Nanobody design against a SnoaL-like protein from Actinomycetota

Target sequence: MGTGSLAVVDAWLNAVNRRDADALQRLTHTQVQIAGPRGNGIMDRAVLADWLARAGFSADQLRWFCGGDGSVVVEQDARWTEVSSNDELGRACIASRFVIRDGRVASYQRHDDGLRAALTAAGLSTDDEVLDRAHH

Starting nanobody, numbered sequentially along the chain: EVQLVESGGGLVQPGGSLRLSCAASDYTSSINIMGWYRQAPGKGREFVAAISRGGITSYADSVKGRFTISRDNSKNTVYLQMNSLRAEDTAVYYCAALDSSYLDEFYWGQGTQVTVSS

Predicted structure:
């Protein structure tokens, strides 16, 4: 269900922003498809806790797109901070692509080349945008 | 895997200038952020400056107005122009790169020594 997938991704991204590794892992399959430094691979979800510890990634979610197959794309205003100093390292407008299966994240890939690339990879278009997303 | 090679360090008198460079190699995706950190003897590593692929810069307060970071995306190379150098700028300067292709990975160079003394 498209609205269920949106809720999972929203909770997942909010867990990232608040550095809640336990919530993030509970929202993720034990084996998750994640892109590696030179490609992608299936990894143990524990890598997400390591990610939060070494990276100060956070993002404001801008636009949301949803397919009927559990695919979600989110355009984001991303920020990175240096963990020990909290100094800002940079900002970028990016997109993240998710696949949700059985109420948990099964796949996560970031598209630093922007929204169009993420939509193409997900088999989605701007027609799939969720414009009236209710969020409490 | 990203490999970083720094150059440009050296000995300089107070008030002098140096230009550091750092080239990134062996990568398969975009490097979103490149920057410089430094570590003085007996102190922890501290942030100096960073620049995004899009040209957005950040500086530590201690170097604002004296240091300028720039980037040549075609060469994946970052530069740090250091002017009006002071004794407290003496440190090993490390290049850093953030590969943000899926899960943010920081890569560090070997460091280059900058010494400011009369």
């Amino acid at each position: 269900m498209g609205t269920g997938s949106l809720a999972v991704v929203d909770a997942w991204l909010n867990a990232v922003n608040r550095r809640d590794a336990d919530a993030l892992q509970r929202l993720t399959h034990t084996q998750v498809q994640i892109a590696g430094p030179r490609g992608n691979g299936i990894m143990d979800r524990a890598v997400l806790a390591d990610w939060l510890a070494r990276a100060g990634f956070s993002a404001d979610q801008l636009r949301w797109f949803c397919g009927g197959d559990g695919s979600v794309v989110v355009e984001q205003d991303a920020r990175w901070t240096e963990v020990s100093s909290n100094d800002e390292l940079g900002r970028a407008c990016i997109a993240s692509r998710f696949v949700i299966r059985d109420g948990r994240v099964a796949s996560y890939q970031r598209h630093d080349d922007g929204l169009r690339a993420a939509l193409t990879a997900a088999g989605l278009s701007t027609d799939d945008e969720v414009l009236d997303r209710a969020h409490h | 895997e990203v490999q970083l090679v720094e150059s440009g360090g050296g000995l300089v008198q107070p008030g002098g200038s140096l230009r550091l460079s750092c080239a990134a190699s062996d990568y398969t995706s975009s490097i979103n952020i490149m920057g410089w950190y430094r570590q003085a003897p007996g102190k922890g590593r501290e942030f100096v400056a960073a620049i995004s692929r899009g040209g957005i810069t950040s500086y530590a307060d201690s170097v604002k107005g004296r240091f300028t970071i720039s980037r040549d995306n075609s060469k994946n190379t970052v530069y740090l122009q250091m002017n009006s150098l002071r004794a407290e700028d003496t440190a090993v300067y490390y290049c850093a790169a953030l590969d943000s292709s899926y899960l943010d990975e920081f890569y560090w160079g070997q460091g280059t020594q900058v010494t400011v003394s009369s």

Every structure and outcome here is a model's prediction, and none was measured in a laboratory.

The first mutant had arginine in place of the nanobody's Ile33, a CDR1 residue that rested against the target's Trp80 and Gly90. It was predicted to bind more weakly than the starting design, which remained the reference. The model could not place it reliably, perhaps because a long, charged side chain suited this nonpolar patch poorly.

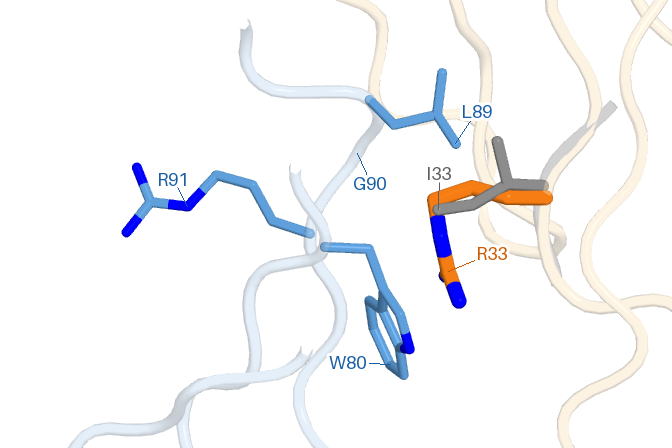
Arginine in place of Ile33 near target Trp80 and Gly90, with the old side chain gray, the new one orange and target residues blue. Here and below, any dashes link polar atoms that lie close in one sampled model; only those that persist from model to model count as bonds in the text.

Tyrosine in place of Asn32 was paired with leucine in place of Ile33. Both original residues touched the target's Trp80. Predicted affinity was lower, and the pair was dropped. The binding position became uncertain; crowding beside Trp80 was plausible, but neither change could be blamed alone.

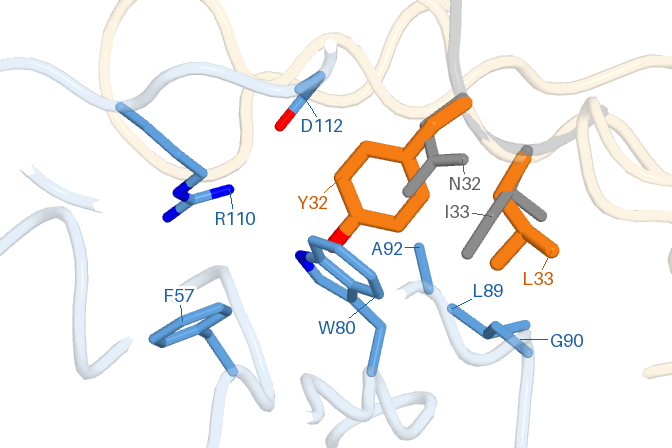
Tyr32 and Leu33, overlaid on the earlier pose, near target Trp80 and Gly90.

In CDR3, one mutant carried valine in place of Asp104 and glutamine in place of Glu105. Asp104 had hydrogen-bonded to the target's Trp51 and Trp80 and formed a salt bridge with its Arg110, while Glu105 paired with its Arg54. The model judged this mutant less likely to bind, so the reference stood. No dependable pose emerged, possibly because both acidic partners of the target's arginines were gone.

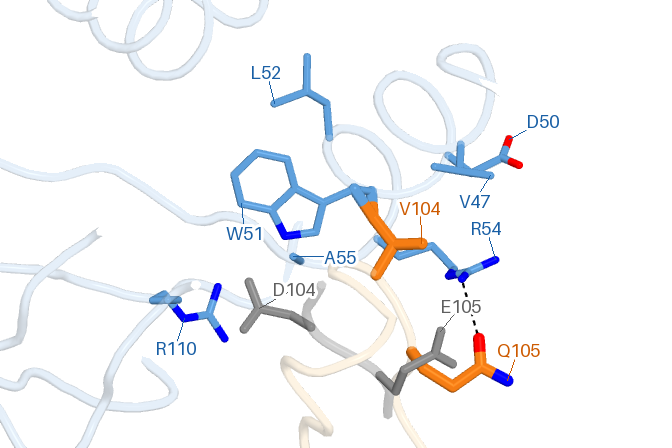
Val104 and Gln105 near target Trp51, Arg54 and Arg110.

Next came lysine in place of Tyr102, whose ring lay against the target's Ile34 and Met43. This mutant was predicted to bind more tightly and became the reference. The lysine touched target Gly36, as did neighboring Leu103, whose backbone gained a hydrogen bond to target Arg54. Since the lysine formed no salt bridge, removing the ring may simply have let the loop settle better.

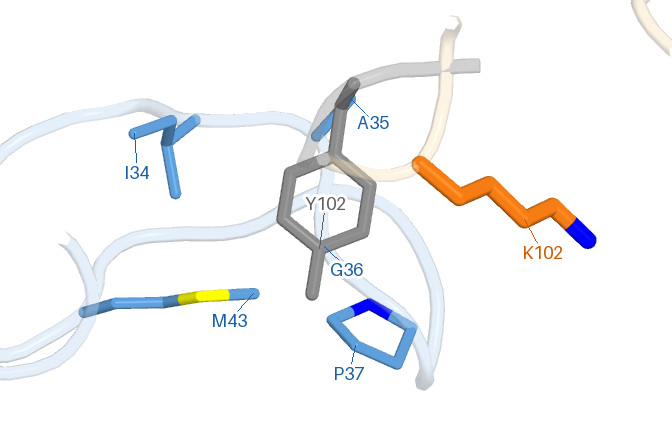
Lysine in place of Tyr102 near target Ile34, Gly36 and Met43.

Glutamine in place of Ser58, in CDR2, came with valine in place of Glu105. The serine had hydrogen-bonded to the target's Glu88, and the glutamate by then lay against its Pro37. Predicted affinity was essentially unchanged, and neither change was kept. Gln58 met target Arg91 and Val105 only grazed target Arg54, apparently an even trade of contacts.

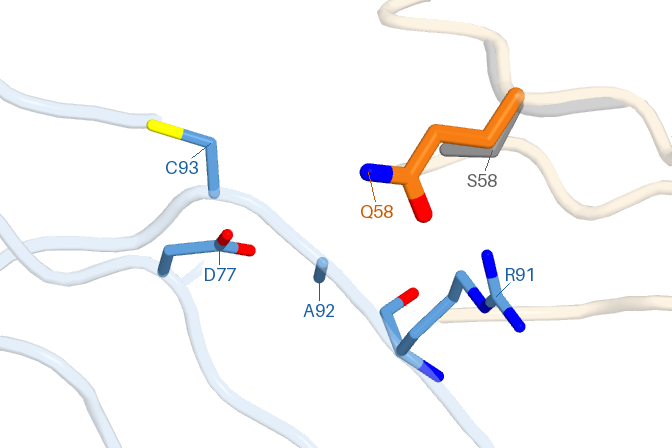
Glutamine in place of Ser58 near target Arg91, with the old binder overlaid on the new pose.

Another mutant put tryptophan in place of Phe106, a CDR3 residue touching the target's Leu89. Its predicted affinity was higher, making it the reference. The larger ring reached both Leu89 and Trp80 on the target, probably covering more nonpolar surface. Elsewhere, the nanobody's Asn32 gained a hydrogen bond to target Asp112.

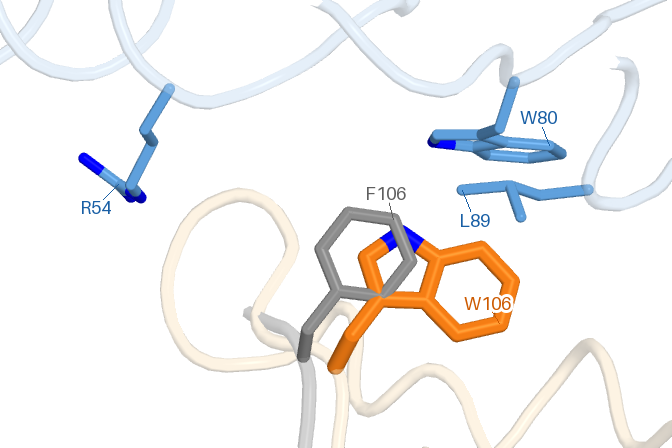
Tryptophan in place of Phe106 near target Trp80 and Leu89.

Leucine in place of Asp104 was then tested alone, at the position linking the target's Trp51, Trp80 and Arg110. The mutant was predicted to bind far more weakly and was discarded. It had no trustworthy pose. Leucine is close to aspartate in size but cannot accept side-chain hydrogen bonds or balance an arginine, which pointed to the carboxylate as the essential feature.

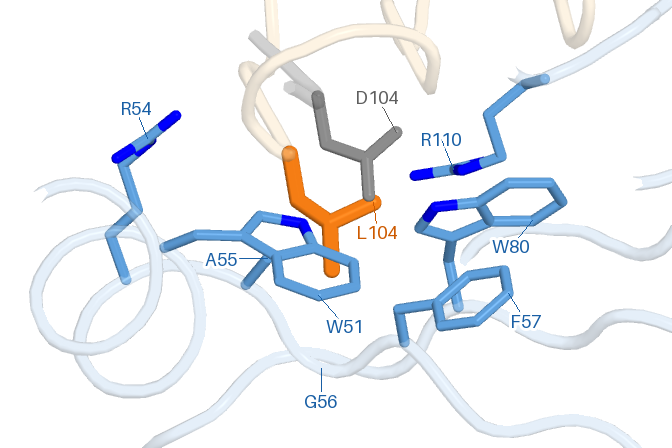
Leu104, overlaid on the earlier pose, near target Trp51, Trp80 and Arg110.

Aspartate in place of Leu98 altered a CDR3 residue that leaned on the target's Trp80. By the model, binding became far less likely, and the reference was retained. The nanobody's placement was again uncertain. A charge here probably lost the hydrophobic contact and was costly to bury against the ring.

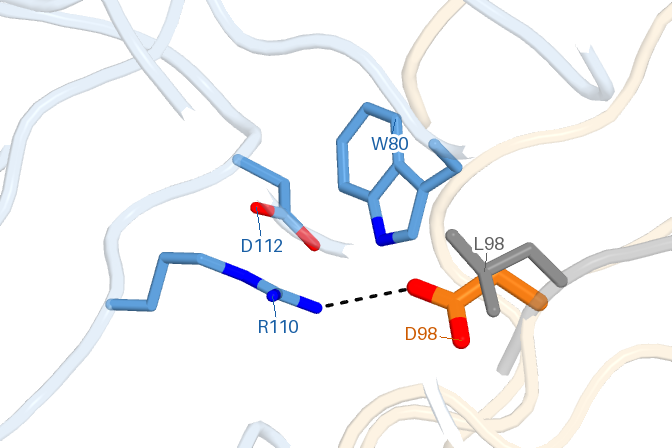
Aspartate in place of Leu98 near target Trp80, Arg110 and Asp112.

The following mutant had aspartate in place of Trp106, which covered the target's Trp80 and Leu89. Predicted affinity was lower, so the tryptophan stayed. The nanobody adopted a different pose, with Asp106 forming a salt bridge to target Arg26. Losing the ring seemed to have loosened its hold on the original site.

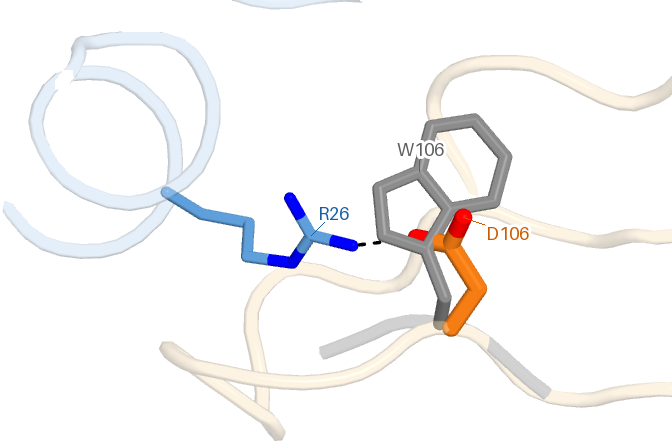
Aspartate in place of Trp106 near target Arg26, with the old binder overlaid on the new pose.

Valine in place of Asn32 was combined with tyrosine in place of Glu105. The asparagine had hydrogen-bonded to the target's Asp112, whereas the glutamate no longer had a consistent partner. Tighter binding was predicted, and both changes entered the reference. In a shifted pose, Val32 nestled among target Trp80, Ala92 and Asp112, and Tyr105 lay against target Pro37. The framework's Tyr37 left target Leu89 to hydrogen-bond with target Glu82. Added nonpolar contact may have helped at either changed position.

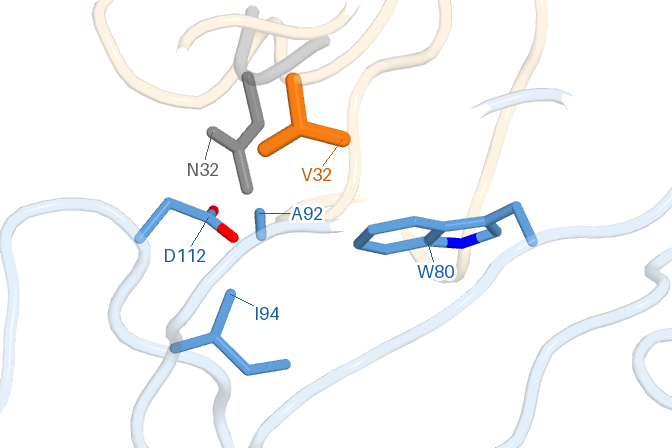
Valine in place of Asn32 near target Trp80, Ala92 and Asp112.

Glutamine in place of Ser58 returned, now with threonine in place of Asp104. Ser58 had bonded to the backbone of the target's Glu88, and Asp104 still held its Trp51, Trp80 and Arg110. Predicted affinity was far lower, and the reference did not change. No reliable pose was found. Because Gln58 had been tolerated in an earlier pair, suspicion fell on Thr104, whose hydroxyl could not supply the lost charge.

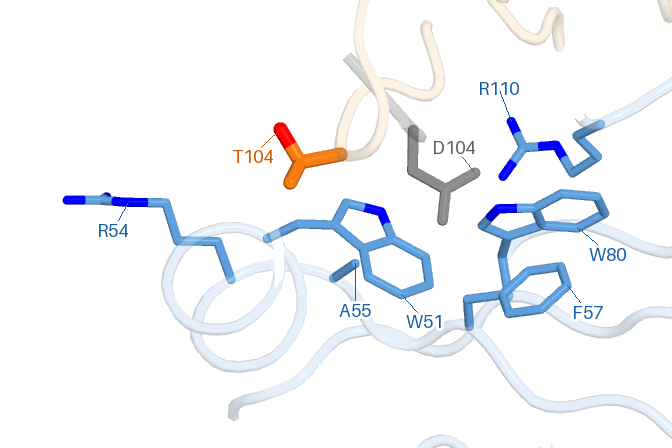
Threonine in place of Asp104 near target Trp51, Trp80 and Arg110.

Phenylalanine in place of Val32 enlarged the side chain beside the target's Trp80, Ala92 and Asp112. The model expected weaker binding, so valine was kept. The ring retained those neighbors and added target Ile94, but the pose shifted and the nanobody's Tyr37 lost its bond to target Glu82. Its bulk probably displaced the nanobody, consistent with the earlier mutant containing Tyr32.

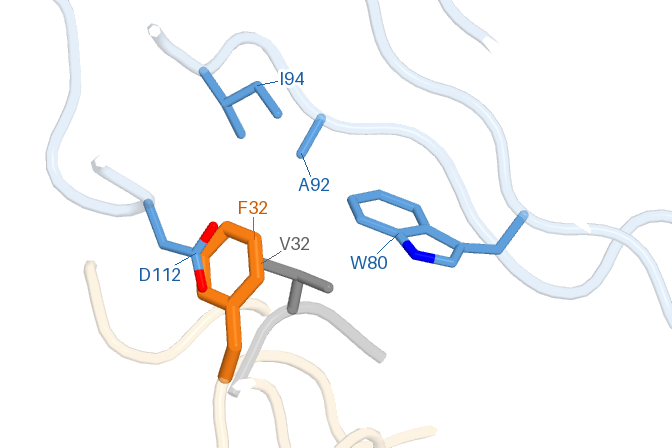
Phenylalanine in place of Val32 near target Trp80, Ala92, Ile94 and Asp112.

Serine in place of Ile56, a CDR2 residue with no lasting target contact, accompanied leucine in place of Tyr105, which touched the target's Pro37. This mutant was more likely to bind, by the model, and took over as the reference. Ser56 also stayed clear of the target, Leu105 kept the proline contact, and the nanobody's Arg53 gained a hydrogen bond to the backbone of target Cys93. The contacts did not show which change was responsible.

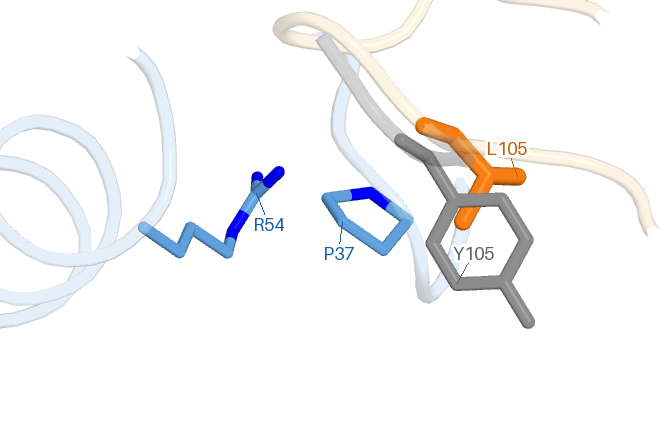
Leucine in place of Tyr105 near target Pro37 and Arg54.

Tryptophan in place of Ser100 changed a CDR3 residue that touched the target's Trp80 and hydrogen-bonded to its Asp112 and, through the serine's backbone, its Arg110. Far weaker binding was predicted, and the change was rejected. The ring touched all three and target Ile94, but both hydrogen bonds vanished, as did the bond from Arg53 to target Cys93. The site appeared to need a small polar residue.

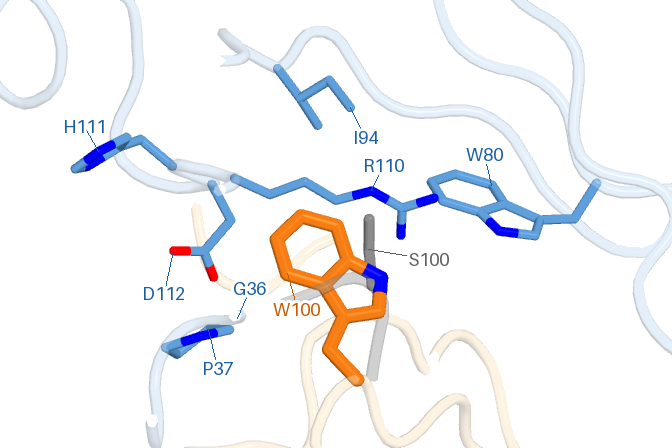
Tryptophan in place of Ser100 near target Trp80, Ile94, Arg110 and Asp112.

Proline in place of Ser100 addressed the same contacts with target Trp80, Arg110 and Asp112. Predicted affinity was far lower, leaving the reference intact. The backbone bond to Arg110 survived, but those to target Asp112 and Cys93 were lost. Both replacements lacked serine's hydroxyl, suggesting that size alone was not the problem.

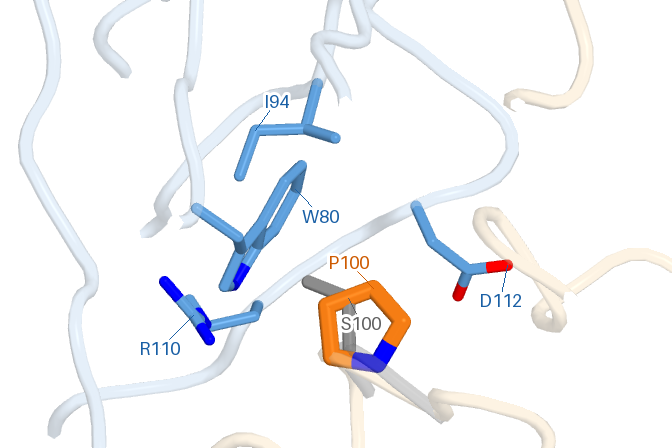
Proline in place of Ser100 near target Trp80, Arg110 and Asp112.

The best design carried Val32, Ser56, Lys102, Leu105 and Trp106. It had a confidently modelled interface and was predicted to bind far more tightly than the start.

Final nanobody: EVQLVESGGGLVQPGGSLRLSCAASDYTSSIVIMGWYRQAPGKGREFVAAISRGGSTSYADSVKGRFTISRDNSKNTVYLQMNSLRAEDTAVYYCAALDSSKLDLWYWGQGTQVTVSS

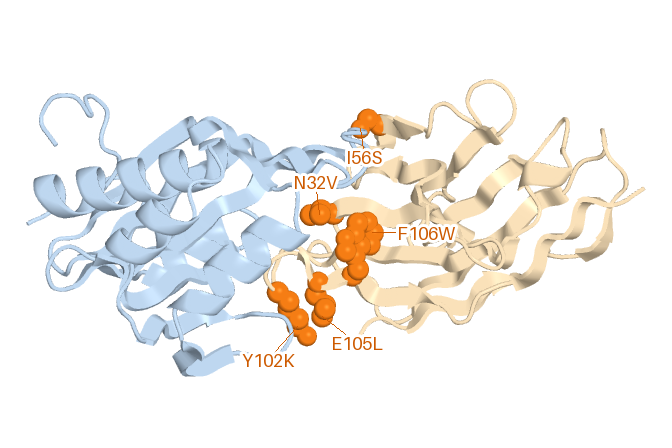
The final complex, with the target pale blue, the nanobody pale orange and changed side chains as orange spheres.

Overall, the predictions favored nonpolar cover for the target's Trp80 and Leu89, supplied by the nanobody's Val32, Ile33, Leu98 and Trp106. They also favored two polar anchors: Asp104 for target Trp51, Trp80 and Arg110, and Ser100 for target Asp112. Lysine was preferred to tyrosine at nanobody position 102, while position 105 accepted nonpolar residues beside target Pro37. The changes to avoid were charges at nanobody positions 33, 98 and 106, aromatic bulk at 32, and loss of the hydroxyl at 100 or the carboxylate at 104.